The target is a DUF2218 domain-containing protein from Pseudomonas: MLYVSQAQISNPQAAAYLARLCQHWGRAARVLYDGRQGVVLDERSRRILRLQGECLQITLQCYDLAALDALECSVGSQLGGLLLDPKQALDWQRCARQQVA

The starting binder is a nanobody, numbered sequentially rather than by an antibody scheme: QVQLVESGGGLVQAGDSLRLSCAASGLTPFILDMGWFRQAPGREREFVASIDLYYGPIYGTDSVKGRFAISRDNAKNTMYLQMNSLKPEDTAVYYCAADVGTSLTEEFDYWGQGTQVTVSS

The two are predicted to dock like this:
Amino acid sequence: MLYVSQAQISNPQAAAYLARLCQHWGRAARVLYDGRQGVVLDERSRRILRLQGECLQITLQCYDLAALDALECSVGSQLGGLLLDPKQALDWQRCARQQVA
Amino acid sequence: QVQLVESGGGLVQAGDSLRLSCAASGLTPFILDMGWFRQAPGREREFVASIDLYYGPIYGTDSVKGRFAISRDNAKNTMYLQMNSLKPEDTAVYYCAADVGTSLTEEFDYWGQGTQVTVSS
């Protein structure tokens, strides 16, 4: 079972937030980054960030629901710091995907 | 935004080999998973193999495992399926698919149009 969660923010600084998050996460995880998108790879989870205009879409993929809860909180806290509103909750939408194999 | 194009299909005899390719083009995000599916006439689509950016390949059945090998070249955004010891039951349209992490619900975001593989006895 793969658990997926998505949220997005629209902000003129979205590209800067993407860059800063990828830089921060790259200290402890494998990160692929090209200026418009970032993928952060852990053993059992992925953080996928994509910039479209001023919109930053964030997708979390985890094989463990407790890990997904922790990632939502961690990403929300880190974005809240960047947005100067650390109490702002992201509106996460969740789905459980059934794996083919 | 992303286009997947399969190539390498054709008509071969049982026991032959083929190598399928799937090239991703356009403004290509980082591709997390790539996979091959196949569909024979009158049958449901069948998972063949997939390969993750980080965690390596998964094969659908024991019959495919050991005969087929999936690989990817991330520098070229291209995935390959080496198919050895082909059998008539491998006859199908082969589709490549990619997960780029944009869909909440779908396992794969993009699909190719397919390439025909026909194995005569």

All structures and binding outcomes here are computed predictions, not measurements.

Trial 1. The parent, meaning the best design so far, is the starting nanobody. Its E106, in CDR3, hydrogen-bonds through its backbone to target R97. Is E106S predicted to make it a weaker binder?

Result: Yes, much weaker in the prediction, and the parent stays. The variant has no reliable pose. Serine keeps the same backbone, so the loss may lie in glutamate's length or its negative charge near the arginine.

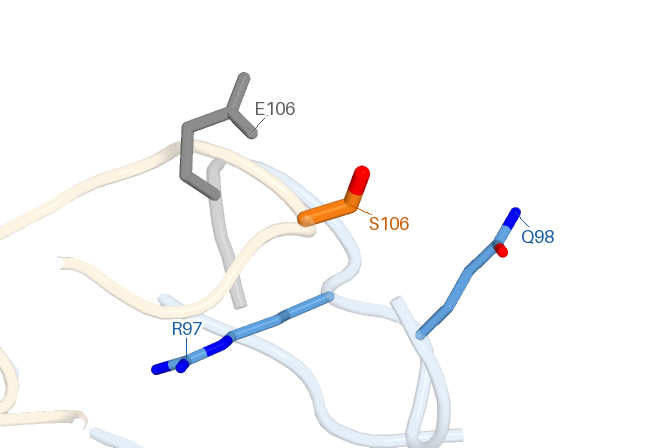
E106S beside target R97 and Q98, with the old side chain gray, the new one orange and target residues blue. Only one of the repeated predictions is pictured each time, with dashes for its possible hydrogen bonds; the description keeps to bonds found in a majority of the models.

Trial 2. Binder L53 grazes target L32 and L41. Binder L104 rests against target V4, Q6, Q93, R94 and C95, with a backbone hydrogen bond to R97. True or false: L53F + L104Y is predicted to bind less tightly than the parent.

Result: True, predicted binding is weaker, and both edits are dropped. The model cannot place the variant confidently. An aromatic ring may crowd the site leucine fills at 104, though L53F could also be responsible.

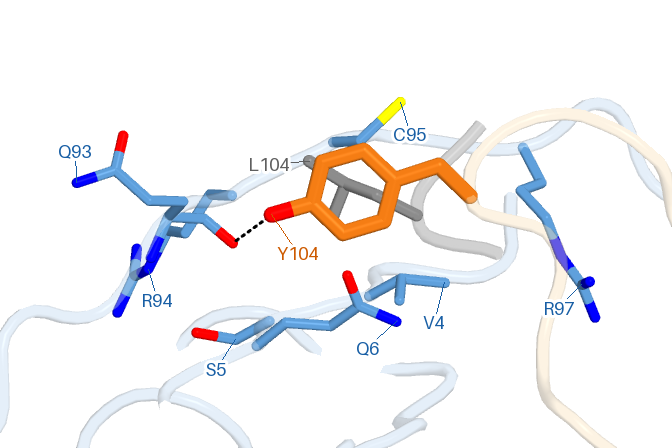
L104Y with target V4, Q6 and Q93 to C95.

Trial 3. Binder L32 touches target V39, R46 and I48, and binder D99 forms a salt bridge with target R97. With L32V + D99E, does predicted binding go down?

Result: No, it goes up, and this variant becomes the parent. Binder V32 touches only target R46, while E99 keeps the bridge. Binder D33 gains a bridge to target R97, and binder D52 and Y55 gain hydrogen bonds to target Y63 and the S45 backbone, respectively. Some contacts go, including binder G101's bond to target T59. Glutamate's longer reach may let the interface settle differently, but neither edit is tested alone.

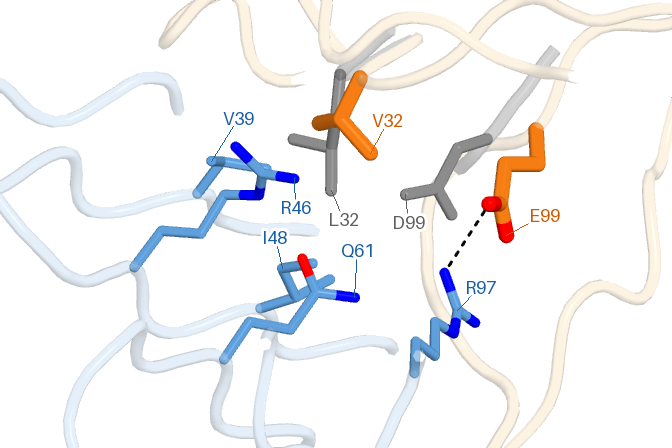
L32V + D99E with target V39, R46, I48 and R97.

Trial 4. Binder V32 touches target R46, and binder L104 lies against target V4 to Q6 and Q93 to C95. Is the predicted effect of V32L + L104P on binding an increase, a decrease or no change?

Result: A large predicted decrease, so the parent stays. Binder L32 regains target V39 and I48, but P104 reaches only C95, and binder Y55 and G101 lose contacts too. Proline is the likelier cause: it is short, constrains the loop and has no backbone NH to offer a target strand.

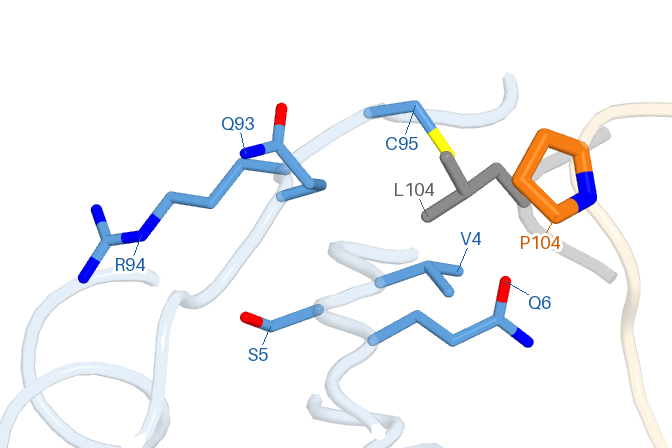
L104P with target V4 to Q6 and Q93 to C95.

Trial 5. Binder Y55 hydrogen-bonds to the backbone of target D42 and S45 and also touches E43, R46 and Y63. Binder Y59 hydrogen-bonds to target Y63 and touches L2, Q98 and Q99. Would Y55N + Y59L give a weaker predicted binder?

Result: Yes, a far weaker one in the model, with no dependable pose. Neither edit is kept. Asparagine probably cannot span the surface that tyrosine covers at 55, although the two edits' effects cannot be separated.

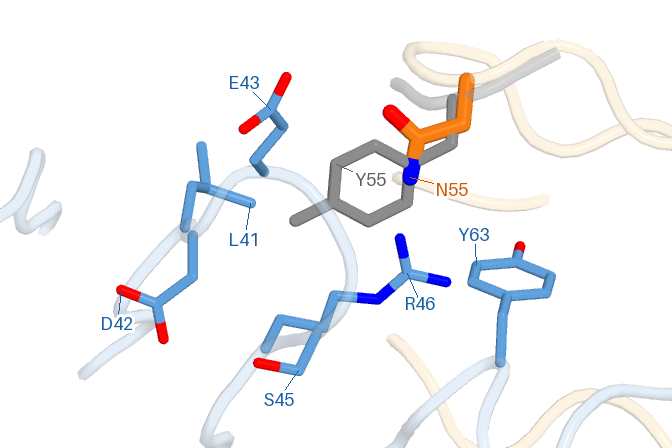
Y55N laid onto the parent's pose, with target D42, E43, S45, R46 and Y63.

Trial 6. Binder D52 forms a salt bridge with target R46 and a hydrogen bond with Y63. Binder L104 sits on the target strands carrying V4 and C95. True or false: D52W + L104Y is expected to bind less tightly.

Result: True, expected binding is much weaker, and the parent stands. The pose is uncertain. Tryptophan removes the charge facing target R46, and both edits add bulk, so either could disrupt the fit.

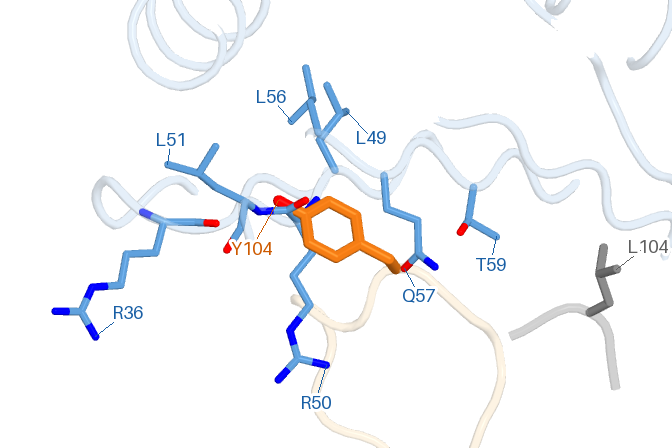
L104Y laid onto the parent's pose, with target R36, L49, R50, L51 and Q57.

Trial 7. Binder F30 lies across target L32, Y33, D34, Q37 and V39, while binder Y59 meets target L2, Y63, Q98 and Q99. If F30T + Y59W is introduced, does modelled binding fall?

Result: Yes, modelled binding falls sharply, and the pair is discarded. No trustworthy pose emerges. Threonine seems too small to replace a ring spread over a partly nonpolar patch, though tryptophan at 59 may contribute.

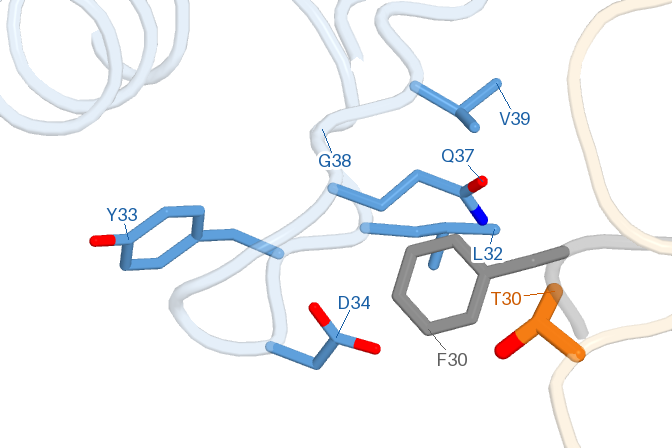
F30T with target L32, Y33, D34, Q37 and V39.

Trial 8. Binder P29 touches target L32, and binder D52 pairs with target R46 and Y63. Does P29Y + D52L leave predicted binding increased, decreased or unchanged?

Result: Greatly decreased in the prediction, so the parent remains. The model settles on no clear pose. Leucine is close to aspartate in size but can form neither the salt bridge nor the hydrogen bond. Losing proline's constraint on CDR1 may also matter.

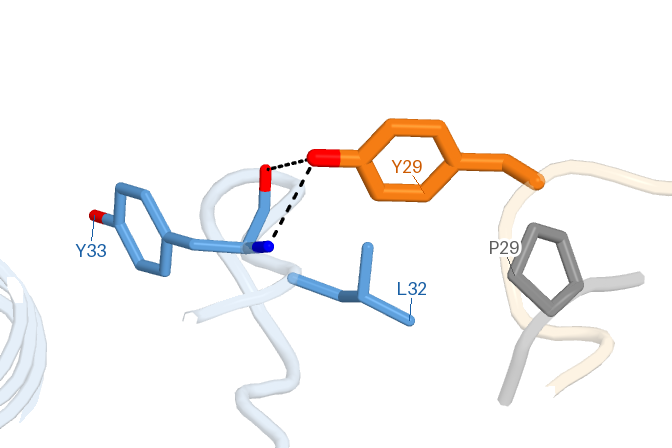
P29Y with target L32 and Y33.

Trial 9. Binder D52 again has its salt bridge to target R46 and hydrogen bond to Y63. Does D52Y alone make a weaker predicted binder?

Result: Yes, predicted binding is far weaker, the pose is unreliable, and the edit is dropped. This time position 52 is isolated. Together with the tryptophan and leucine variants, it suggests that a compact acid suits the space beside target R46.

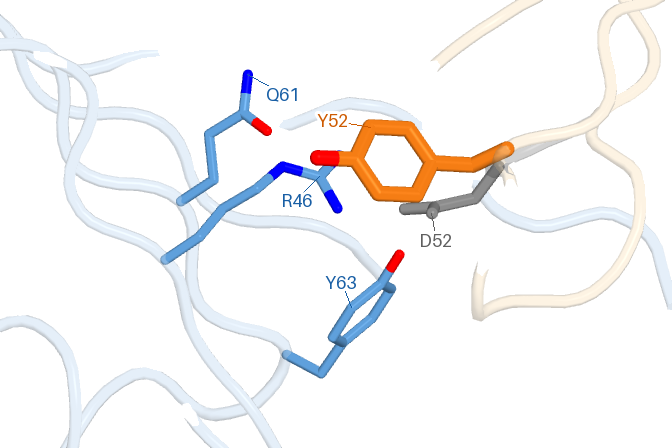
D52Y laid onto the parent's pose, with target R46, Q61 and Y63.

Trial 10. Binder F30 covers the target patch around Y33 and V39, and binder Y54 touches target L41. True or false: F30M + Y54K has lower predicted affinity than the parent.

Result: True, predicted affinity is much lower, and neither edit survives. The variant cannot be placed with confidence. Methionine lacks phenylalanine's flat face, while lysine brings a charge toward a leucine. Either could explain the loss.

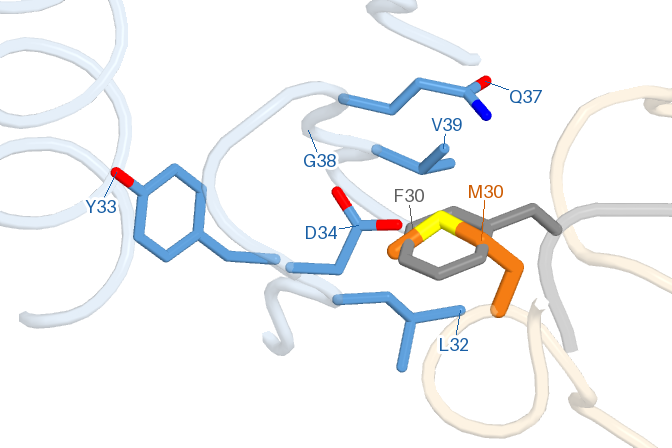
F30M with target L32, Y33, D34, Q37 and V39.

Trial 11. Binder I58 shares a backbone-to-backbone hydrogen bond with target V100. With I58T, does computed binding go down?

Result: Yes, computed binding drops, and the parent is kept. Binder T58 only brushes target V100, and the bond is gone. Since it involved no side-chain atoms, isoleucine probably helps indirectly, by holding this part of CDR2 in position.

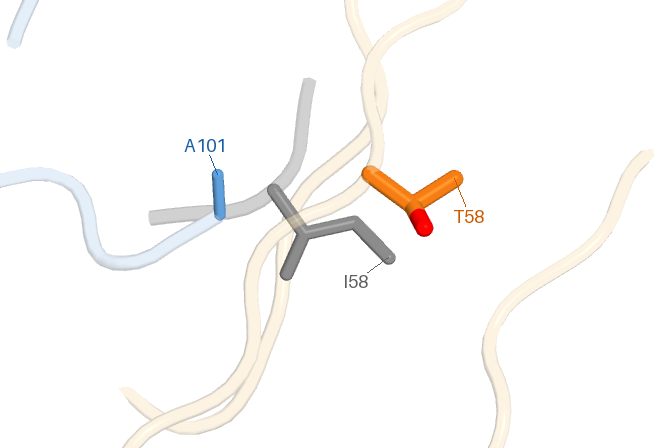
I58T with target A101.

Trial 12. Binder E99 forms a salt bridge with target R97, and binder E106 leans on the same arginine. How would you classify predicted binding for E99Y + E106I: increased, decreased or unchanged?

Result: Decreased, by a wide predicted margin, and the parent stays. There is no reliable pose. Removing both acids plausibly leaves target R97 short of countercharge, which agrees with E106S, though the individual shares are unknown.

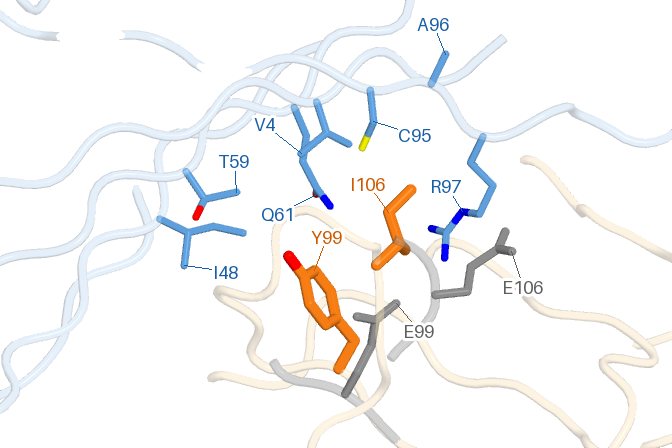
E99Y + E106I with target V4, I48, Q61, C95 and R97.

Trial 13. Binder Y55 lies along target D42, E43, S45, R46 and Y63, hydrogen-bonding to the backbone of D42 and S45. Is Y55R predicted to weaken the binder?

Result: Yes, the predicted weakening is severe, and the edit is discarded. The pose becomes uncertain. Nearby acids might seem to invite arginine, but target R46 is close too. As with asparagine, losing tyrosine's ring and hydroxyl is a likely cause.

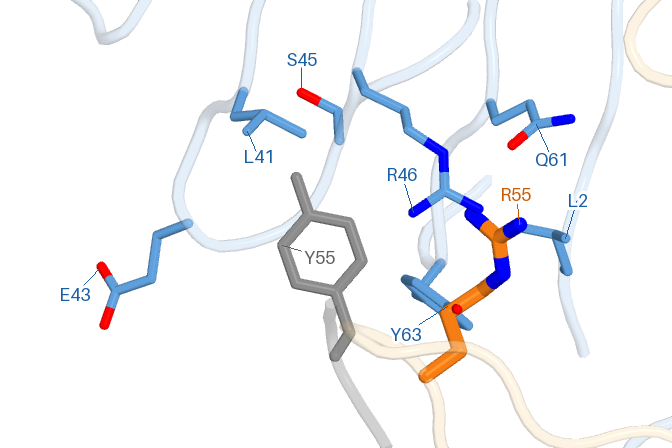
Y55R laid onto the parent's pose, with target L41, E43, S45, R46 and Y63.

Trial 14. Binder V100 makes only glancing contact with target I48 and R50. Binder T102 touches target R50 and hydrogen-bonds through its backbone to Q6. True or false: V100F + T102S is predicted to bind less tightly.

Result: True, predicted binding is weaker, so the parent holds. Binder F100 rests on target R50, S102 keeps the Q6 bond and adds one to R50, and binder F30 gains target G38. These added contacts do not explain the decline.

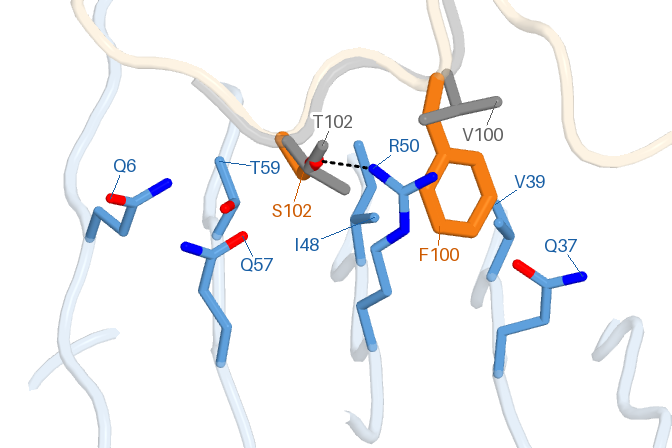
V100F + T102S with target Q6, Q37, I48 and R50.

Trial 15. The backbone of binder I58 hydrogen-bonds to that of target V100. Does predicted binding go down with I58R?

Result: Yes, it drops steeply in the prediction, and the edit is not kept. No convincing pose is found. Both threonine and arginine are more polar than isoleucine, so a nonpolar side chain may best support the backbone here.

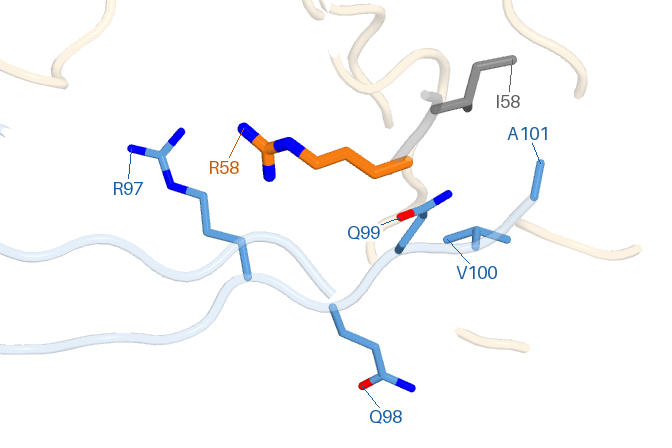
I58R laid onto the parent's pose, with target R97 to A101.

Trial 16. Binder Y59 touches target L2, Y63, Q98 and Q99, hydrogen-bonding to Y63. Binder L104 contacts target V4 to Q6 and Q93 to C95. Under Y59K + L104I, is expected binding increased, decreased or unchanged?

Result: Expected binding is greatly decreased, and the parent is retained. The model has no firm placement for this variant. Isoleucine branches closer to the backbone than leucine and may fit poorly, but the new charge at 59 is an equally possible cause.

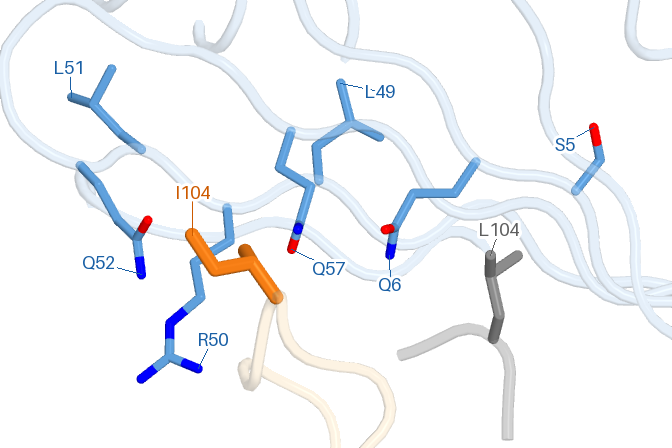
L104I laid onto the parent's pose, with target S5, Q6, L49, R50 and L51.

Trial 17. Binder V100 sits at the edge of target I48 and R50, hardly touching them. Does V100R make the design a weaker predicted binder?

Result: Not weaker; it is predicted to be stronger, and becomes the parent. Binder R100 lies close to target R50, although like charges should repel. Binder T102 gains a hydrogen bond to R50 and binder F30 reaches target G38, while binder D33 loses its bridge to target R97. Similar gains accompanied the decline in trial 14, so the contacts do not account for this improvement.

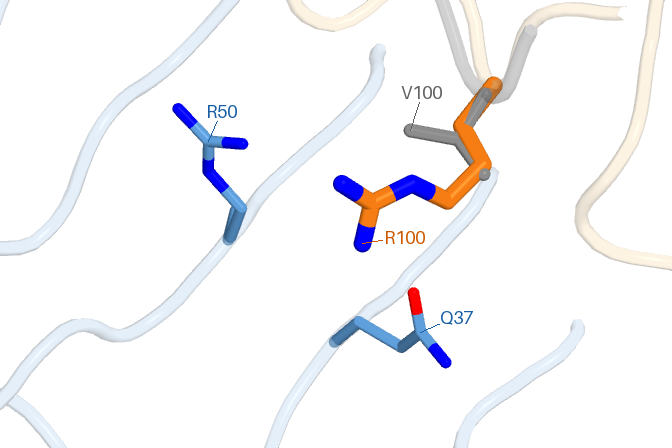
V100R with target Q37 and R50.

Trial 18. Binder V32 touches target R46. Binder Y59 hydrogen-bonds to target Y63 and touches Q99. True or false: V32L + Y59M is predicted to bind less tightly than the parent.

Result: False; it is predicted to bind more tightly, and both edits are carried forward. Binder L32 contacts target V39, R46 and I48 and adds a backbone hydrogen bond to R46, while binder M59 lies against target V100 and A101. Binder D33 bridges to target R46, and binder Y54 gains target R30 and L32. Hydrogen bonds from binder D52 to target Y63 and from binder Y55 to target D42 are lost. Better nonpolar packing may outweigh those losses, though neither edit can be credited alone.

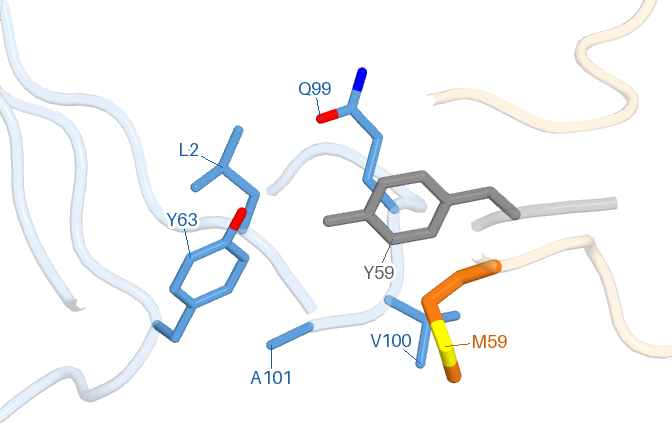
Y59M with target L2, Y63, Q99, V100 and A101.

The best design overall comes from trial 18: QVQLVESGGGLVQAGDSLRLSCAASGLTPFILDMGWFRQAPGREREFVASIDLYYGPIMGTDSVKGRFAISRDNAKNTMYLQMNSLKPEDTAVYYCAAERGTSLTEEFDYWGQGTQVTVSS

It carries Y59M, D99E and V100R, with position 32 back to its original leucine. Its interface is confidently modelled, and its predicted binding is far better than the starting nanobody's.

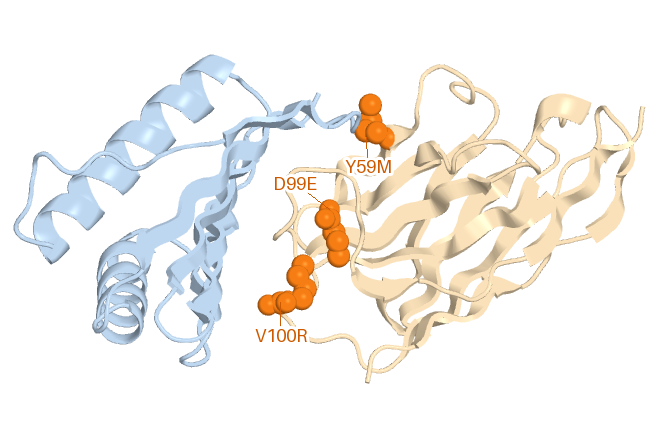
The final complex, target pale blue and binder pale orange, with side chains that differ from the start as orange spheres.

The predictions favor a binder that meets this target's arginines with acids: D33 and D52 for target R46, and E99 and E106 for target R97. Single edits support the acids at 52 and 106 most directly. Binder R100 is the exception, favored despite neighboring target R50, and in the final design it hydrogen-bonds to target Q37.

Around these charges, the predictions favor well-fitted packing. Binder F30 covers the patch at target Y33 and V39, binder L32 meets target V39 and I48, binder Y55 lies along target L41 to E43, and binder L104 sits on the strands carrying target V4 and C95. Isoleucine is preferred at binder 58, and methionine is accommodated at 59 against the target's C-terminal tail.

The changes to avoid are bulky neutral residues at binder 52, serine at 106, arginine at 55 and polar residues at 58. Replacing binder F30 or L104 also looks risky, although that evidence comes only from paired edits.